The binder covered a surface of Nitrospirota arginase made mostly of loops, with short stretches of strand and the edge of a helix. The binder was a nanobody, with three variable loops (CDR1, CDR2 and CDR3) on a supporting framework.

Target sequence: MAIIFSIGVSADRTDRRQILPFESELRGYFRGLSSLKGILPTGLTDLDPYGDTRFEGERLLQLEQQVEGLLSILEPLYRQERLSAELEPPRVVGLERDPAGAPCGRAGALHFLTSLKDLSRQAREKNLPLLALGD

Starting nanobody: QVKLEESGGGLVQAGGSLRLSCAASGSTFSILLMGWFRQAPGKEREFVADIFWKRGSTYYADSVKGRFTIYRDNYKNTVYLQMNSLKPEDTAVYYCNAVGSSDGERYWGQGTQVTVSS

Predicted structure:
Amino acid sequence: MAIIFSIGVSADRTDRRQILPFESELRGYFRGLSSLKGILPTGLTDLDPYGDTRFEGERLLQLEQQVEGLLSILEPLYRQERLSAELEPPRVVGLERDPAGAPCGRAGALHFLTSLKDLSRQAREKNLPLLALGD
Amino acid sequence: QVKLEESGGGLVQAGGSLRLSCAASGSTFSILLMGWFRQAPGKEREFVADIFWKRGSTYYADSVKGRFTIYRDNYKNTVYLQMNSLKPEDTAVYYCNAVGSSDGERYWGQGTQVTVSS
């Protein structure tokens, strides 16, 4: 099951040109990272894949903080040559289409988090909700 | 490579109906959502409707709510757009699109012309 992030006032009034998919494998990976101190990304791990979640106000700020926290932990972590298998992220949407075909789990996870950070910032600046739409 | 093939466009009188079809093909392609955008001459491409593939949740632009119905056939990897009560302002090239669940990329068909005469 996958989730789509999109900015809008309701599920049927989001900007369908700007969507960010969130794959179940990546959601499972972030759930497994809960043992990392300082970050429990409930805004990502607790999403209902069969329903819709609304981020605005305090909840949106909390999501932004959780995404930034994940980036601050994972960027230096992913610079290490070797990681245990549980710390290696799965392949992530978007980077599988690179012409080189390189393994891109780490870069894909960072790209997703960076994209979500930008989408969350846009929602806050526009004073619009960010919606997570489940499939 | 994913291919999207639209059909069902044409010329119709105002108040009439058309059904568009779009079939997705390509090895290993898993659909997250499929839908329709349209583009009238001199205008930007605009969203019409889409459907989440597994759960079947549907979403519509305000301008088509109550007149258009999107639905899918999972076995044929095909999405349909039933367009009723057509108006001249519905005249456009209608583009099928799909978002892949594994790559997150949006794929486009070549478009099918719908012309609604008054």

All structures and outcomes here were predicted by models, and none was checked by experiment. Residues were numbered sequentially along each chain, without an antibody numbering scheme. Each mutant was made from, and compared with, the best design so far, called the incumbent. The first incumbent was the starting nanobody, which could not be placed reliably on the target.

## Mutant 1: Leu33Tyr

Leu33Tyr, in CDR1, scored below the incumbent and was dropped. It exchanged a branched aliphatic side chain for a larger aromatic one with a hydroxyl. Neither design had a dependable binding orientation, so contacts could not explain the loss.

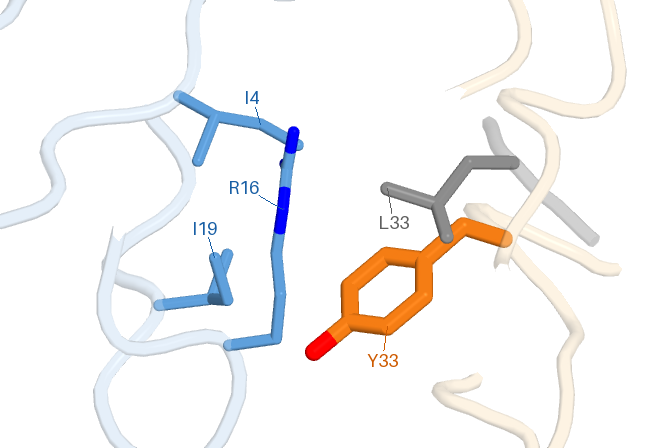
Leu33Tyr is shown with the old side chain in gray, the new one in orange, and target Ile4, Arg16 and Ile19 in blue. These views use one predicted model apiece and draw its polar contacts as dashes; a bond that most other predictions lack is treated as absent in the text.

## Mutant 2: Phe52Tyr

Phe52Tyr, in CDR2, was predicted to diminish binding. The substitution added only a hydroxyl to the ring. Such a group can be costly to bury without a partner, but the placement was too uncertain to show whether that happened. Phenylalanine stayed.

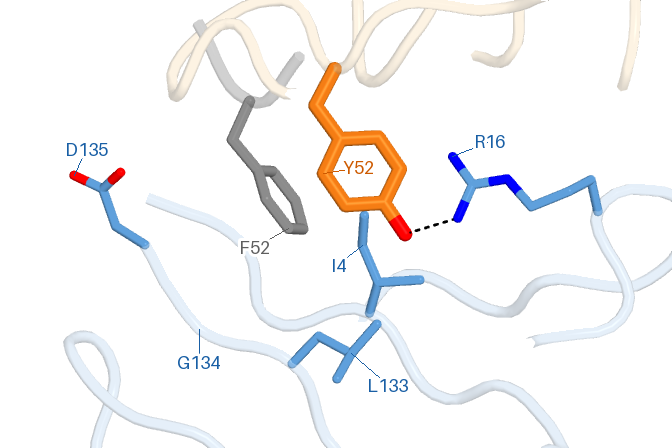
Phe52Tyr is shown with target Ile4, Arg16, Leu133, Gly134 and Asp135.

## Mutant 3: Leu33Val, Arg55Ser, Asp103Glu

Leu33Val, Arg55Ser and Asp103Glu, one in each CDR, gave a predicted loss and were discarded. They shortened a hydrophobic side chain, removed a positive charge and lengthened an acidic side chain. With no trustworthy interface, the cause remained unknown.

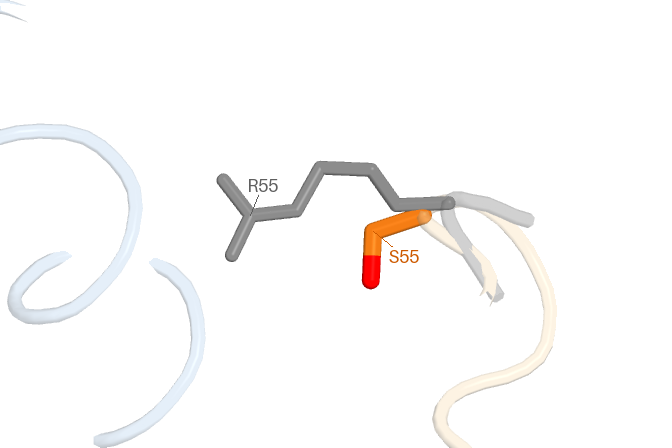
Arg55Ser is shown with the old binder laid onto the new pose and no target residue near enough to draw.

## Mutant 4: Lys54Asn, Gly56Ser, Glu105Asp

With Lys54Asn and Gly56Ser in CDR2 and Glu105Asp in CDR3, predicted affinity decreased. CDR2 lost a charge and a flexible glycine, and a CDR3 carboxylate moved closer to the backbone. The binding orientation remained unresolved, and none of the three was kept.

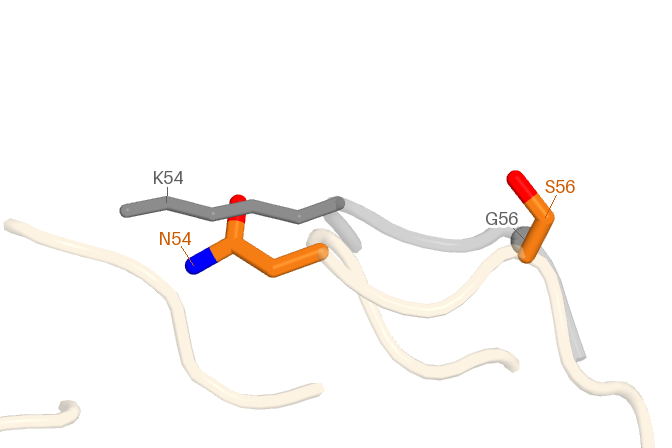
Lys54Asn and Gly56Ser are shown with the old binder laid onto the new pose and no target residue in drawing range.

## Mutant 5: Asp50Asn, Gly56Ser, Tyr59Arg

The CDR2 substitutions Asp50Asn, Gly56Ser and Tyr59Arg were together expected to hurt binding. They made the region more positive and removed an aromatic ring. There were again no reliable contacts to interpret, and the starting nanobody remained the incumbent.

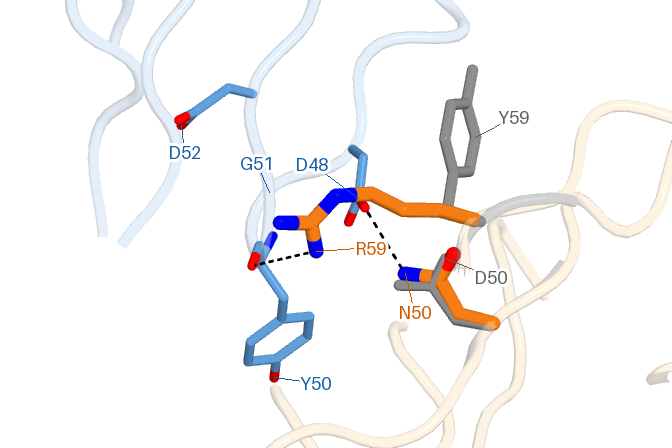
Tyr59Arg and Asp50Asn are shown with target Asp48, Tyr50, Gly51 and Asp52, the old binder laid onto the new pose.

## Mutant 6: Phe52Ile, Ser102Asp, Gly104Asp

Phe52Ile in CDR2, combined with Ser102Asp and Gly104Asp in CDR3, scored below the incumbent and was set aside. A flat ring became a branched chain, and CDR3 gained two negative charges. The complex was too uncertain to tell which change mattered.

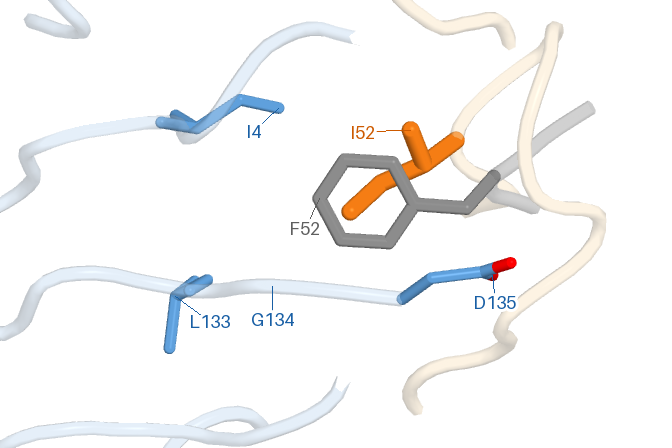
Phe52Ile is shown with target Ile4, Leu133, Gly134 and Asp135.

## Mutant 7: Ser102Arg

Ser102Arg, in CDR3, was predicted to boost binding, and this mutant became the incumbent. The nanobody now took a well-defined position, with Arg102 forming a salt bridge to target Glu25 and resting against target Val92. Arginine carries its charge at the end of a long, partly hydrophobic chain, which probably let it serve both an acidic and a nonpolar neighbor as serine could not.

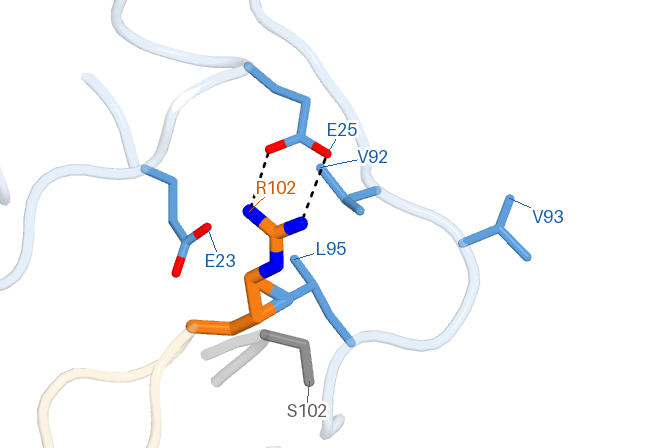
Ser102Arg is shown with target Glu23, Glu25, Val92, Val93 and Leu95.

## Mutant 8: Tyr107Arg

Tyr107Arg, in CDR3, left predicted affinity about unchanged and was not adopted. Neither residue made a persistent contact with the target at this stage, which may explain why such different side chains were equally tolerated.

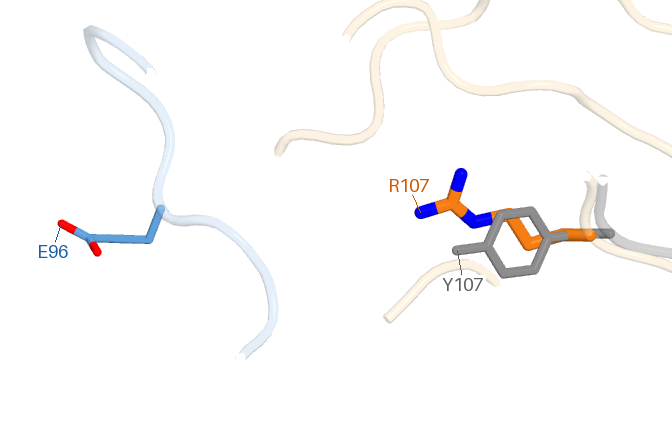
Tyr107Arg is shown with target Glu96.

## Mutant 9: Phe52Val, Gly56Ile, Asp103Ser

Phe52Val and Gly56Ile in CDR2, with Asp103Ser in CDR3, brought a predicted gain, and all were carried forward. Phe52 had lain against target Ile4, Arg16, Leu133 and Asp135, whereas valine only grazed the first two. Ile56 lost glycine's faint contact with target Asp135. Ser103 brushed target Leu20, Pro21 and His111, where aspartate had made no lasting contact.

The whole nanobody also shifted. Its Ser27 met target Pro99, and its Arg106 lay against target Arg17 and hydrogen-bonded to that residue's backbone. Binder Arg55 lost a salt bridge to target Asp52 and a backbone hydrogen bond to target Asp135, while binder Tyr59 left target Ala11. The gain may have come from this rearrangement, but no single substitution could be credited.

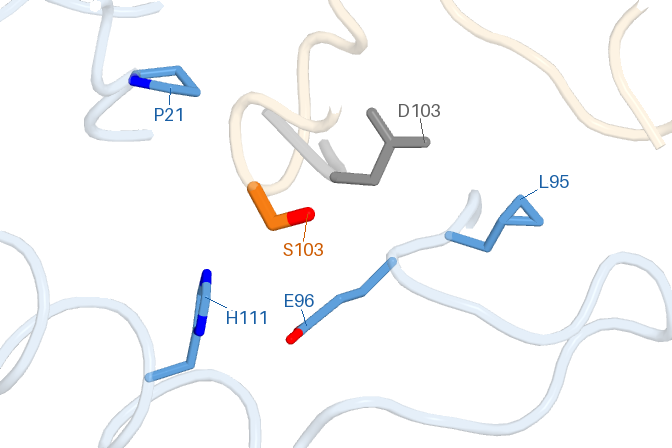
Asp103Ser is shown with target Pro21, Leu95, Glu96 and His111.

## Mutant 10: Ser27Ala

Ser27Ala, in CDR1, caused a large predicted loss and was rejected. Serine had sat against target Pro99, and with alanine the nanobody could no longer be placed reliably. The two differ only by a hydroxyl, suggesting that this group supported either the contact or the shape of CDR1.

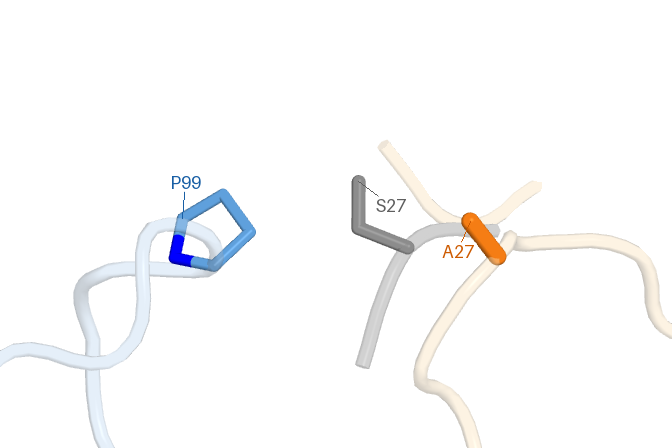
Ser27Ala is shown with target Pro99, the mutant laid onto the earlier design's pose.

## Mutant 11: Lys54Arg, Arg102Thr, Ser103Asp

Lys54Arg in CDR2, with Arg102Thr and Ser103Asp in CDR3, was predicted to diminish binding, so the incumbent stood. Arg102 had contacted target Glu23 and Val92, with a salt bridge to the former and a hydrogen bond to the backbone of target Val93. Threonine kept only the Val92 contact.

Asp103 settled against target Ala102, Arg54 touched target Met1 more lightly than lysine had, and binder Ser27 came away from target Pro99. Losing arginine's reach and charge at position 102 was a plausible cause, though it was not isolated.

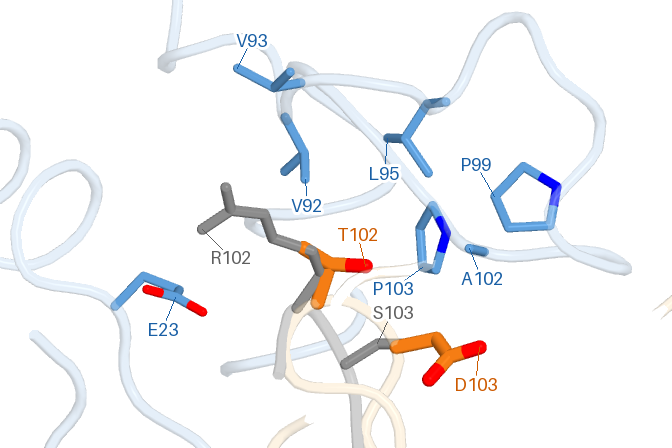
Arg102Thr and Ser103Asp are shown with target Glu23, Val92, Val93, Leu95, Pro99, Ala102 and Pro103.

## Mutant 12: Phe29Tyr, Lys54Arg, Gly100Asn

With Phe29Tyr, Lys54Arg and Gly100Asn, one in each CDR, predicted affinity increased, making this the incumbent. Gly100 had only skimmed target Pro21, while asparagine also lightly touched target Asp98, Ala100 and Ala102. Position 29 had no consistent contact before or after, and Arg54 gave up lysine's contact with target Met1.

Elsewhere, binder Gln1 gained a backbone-to-backbone hydrogen bond with target Pro99, and binder Arg102 reached target Asp98. A closer fit to this target loop may have produced the gain, although the three substitutions were not separated.

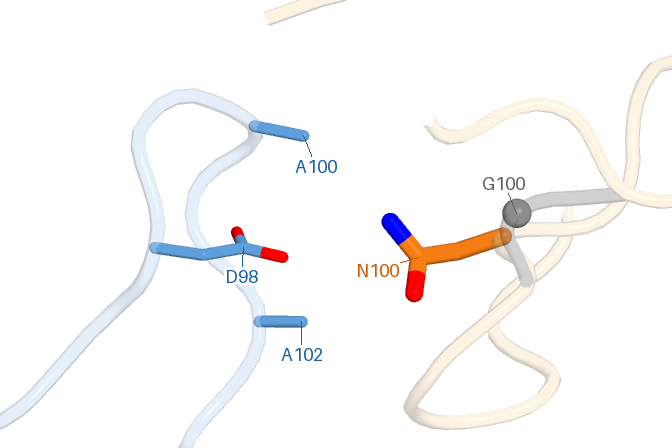
Gly100Asn is shown with target Asp98, Ala100 and Ala102.

## Mutant 13: Arg106Ala

Arg106Ala, in CDR3, scored far below the incumbent and was dropped. Arginine had hydrogen-bonded to the backbones of target Arg16 and Arg17 and lain alongside Arg17. Alanine's methyl group can neither reach as far nor donate hydrogen bonds. The mutant had no dependable orientation, suggesting that Arg106 was an anchor.

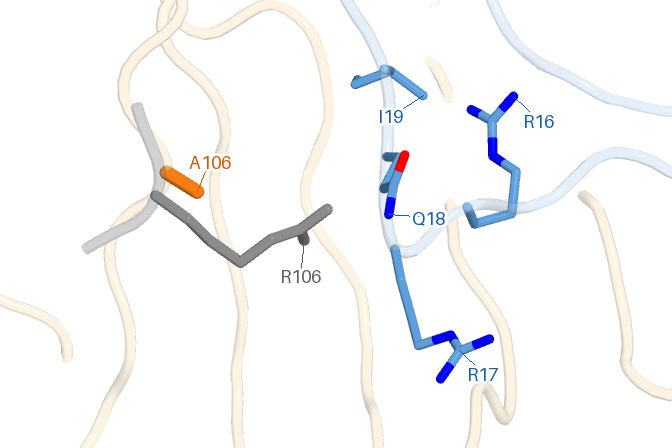
Arg106Ala is shown with target Arg16, Arg17, Gln18 and Ile19.

## Mutant 14: Ser27Ala, Asp50Asn, Arg55Glu

Ser27Ala in CDR1, with Asp50Asn and Arg55Glu in CDR2, was expected to hurt binding greatly and was not kept. Ser27 had touched target Pro99 and Ala100 and hydrogen-bonded to the Pro99 backbone. Asp50 had formed a salt bridge with target Arg16. Arg55 had hydrogen-bonded to the backbone of target Ala2 and leaned on target Asp135.

The mutant's placement became uncertain. Neutralizing Asp50 and putting an acid near target Asp135 could both have been costly, but Ser27Ala alone had already caused a large loss, so their share was unknown.

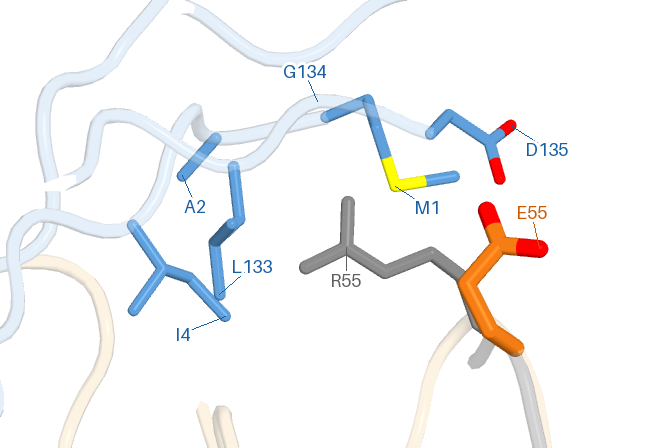
Arg55Glu is shown with target Met1, Ala2, Ile4, Leu133, Gly134 and Asp135, the mutant laid onto the earlier design's pose.

## Mutant 15: Val52Phe

Val52Phe, which restored the original CDR2 residue, gave a predicted gain and was retained. Local contacts did not explain it: valine had grazed target Ile4 and Arg16, and phenylalanine grazed only Arg16.

Farther away, binder Tyr29 met target Ala100 and binder Glu105 met target His111. Binder Arg55 stopped leaning on target Asp135, while binder Arg102 left target Asp98 and approached the similarly charged target Arg91. The ring may have acted indirectly, by adjusting how the nanobody sat. The result also suggested that valine had not driven the gain in mutant 9.

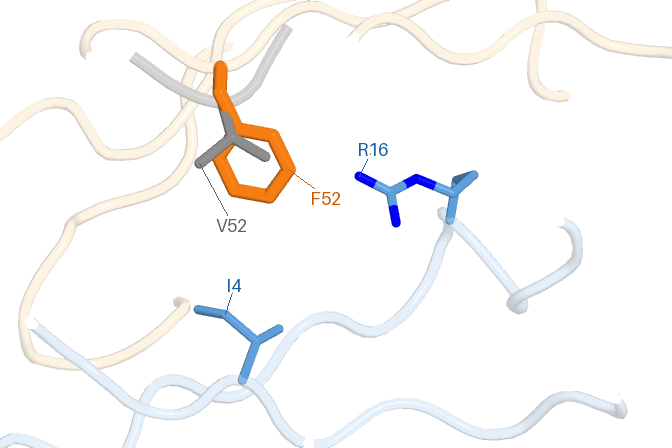
Val52Phe is shown with target Ile4 and Arg16.

## Mutant 16: Arg106Tyr

With Arg106Tyr in CDR3, predicted affinity decreased sharply, and arginine stayed. The incumbent had used Arg106 to hold the backbones of target Arg16 and Arg17, whereas the mutant had no reliable placement. Since both alanine and tyrosine fared badly, the position probably needed arginine's flexible reach and hydrogen-bond donors more than bulk.

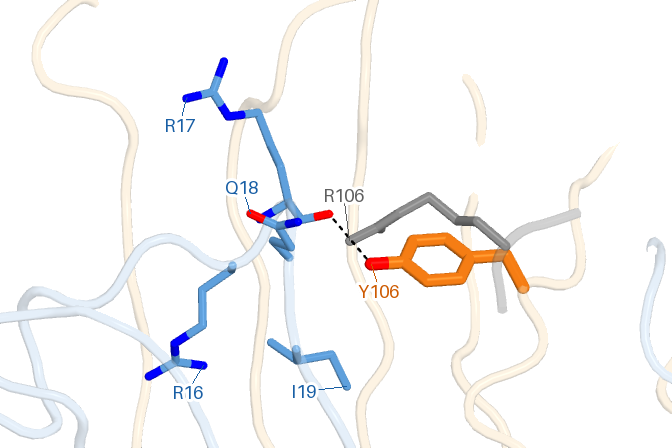
Arg106Tyr is shown with target Arg16, Arg17, Gln18 and Ile19.

## Mutant 17: Phe52Trp

Phe52Trp, in CDR2, produced a large predicted loss and was discarded. Where phenylalanine had just brushed target Arg16, tryptophan pressed against target Ile4. Binder Arg55 again leaned on target Asp135, but binder Leu32 lost its own contact with Ile4. The larger ring may have displaced Leu32, although this exchange did not clearly account for so large a loss.

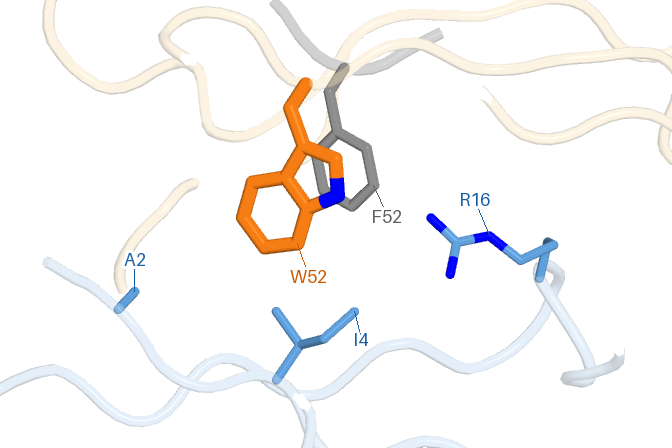
Phe52Trp is shown with target Ala2, Ile4 and Arg16.

## The resulting design

The best design overall was mutant 15, which scored far above the starting nanobody and had a confidently predicted interface. It carried Phe29Tyr, Lys54Arg, Gly56Ile, Gly100Asn, Ser102Arg and Asp103Ser.

Final sequence: QVKLEESGGGLVQAGGSLRLSCAASGSTYSILLMGWFRQAPGKEREFVADIFWRRISTYYADSVKGRFTIYRDNYKNTVYLQMNSLKPEDTAVYYCNAVNSRSGERYWGQGTQVTVSS

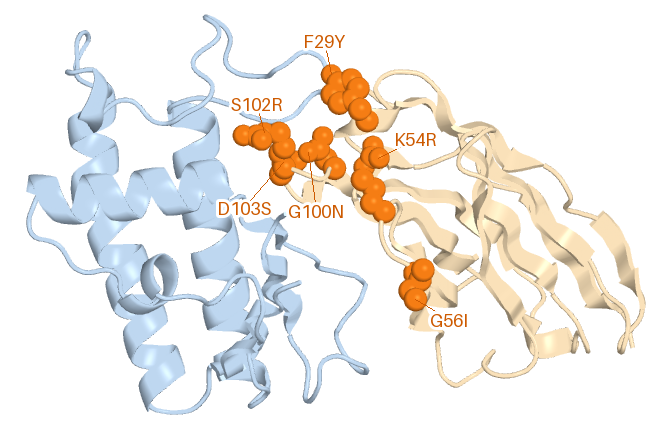
The whole final complex is shown with the target in pale blue, the binder in pale orange, and side chains that differ from the start as orange spheres.

## What the target favored

The predictions favored arginine at two CDR3 positions. Arg106 held the backbones of target Arg16 and Arg17. Arg102, which first gave the nanobody a defined position, ended up against target Glu23, Arg91 and Ala102. Its earlier salt bridges did not persist, so its length may have mattered as much as its charge. Nearby, binder Ser103 hydrogen-bonded through its backbone to target His111, binder Glu105 paired with target Arg97, and binder Tyr107 hydrogen-bonded to the backbone of target Ala100.

In CDR1, the predictions favored the small, hydroxyl-bearing Ser27, which joined Tyr29 against target Ala100. Hydrophobic Leu32 covered target Ile4 and Pro21, and Leu33 covered target Ile19. In CDR2, phenylalanine was preferred at position 52 over valine, tyrosine and tryptophan, despite little direct contact in the final design.

Other contacts appeared in the model but were never tested singly. Binder Asp50, Arg55 and Asp62 formed salt bridges with target Arg16, Asp135 and Arg13, respectively. The binder's aromatic Phe47 and Tyr59 lay against target Arg16, and its Phe37 against target Arg17.

The predictions argued most strongly against replacing binder Arg106, removing the Ser27 hydroxyl or enlarging Phe52 to tryptophan. Adding acidic residues at binder positions 102 to 104 also looked unfavorable, though only in combination with other substitutions.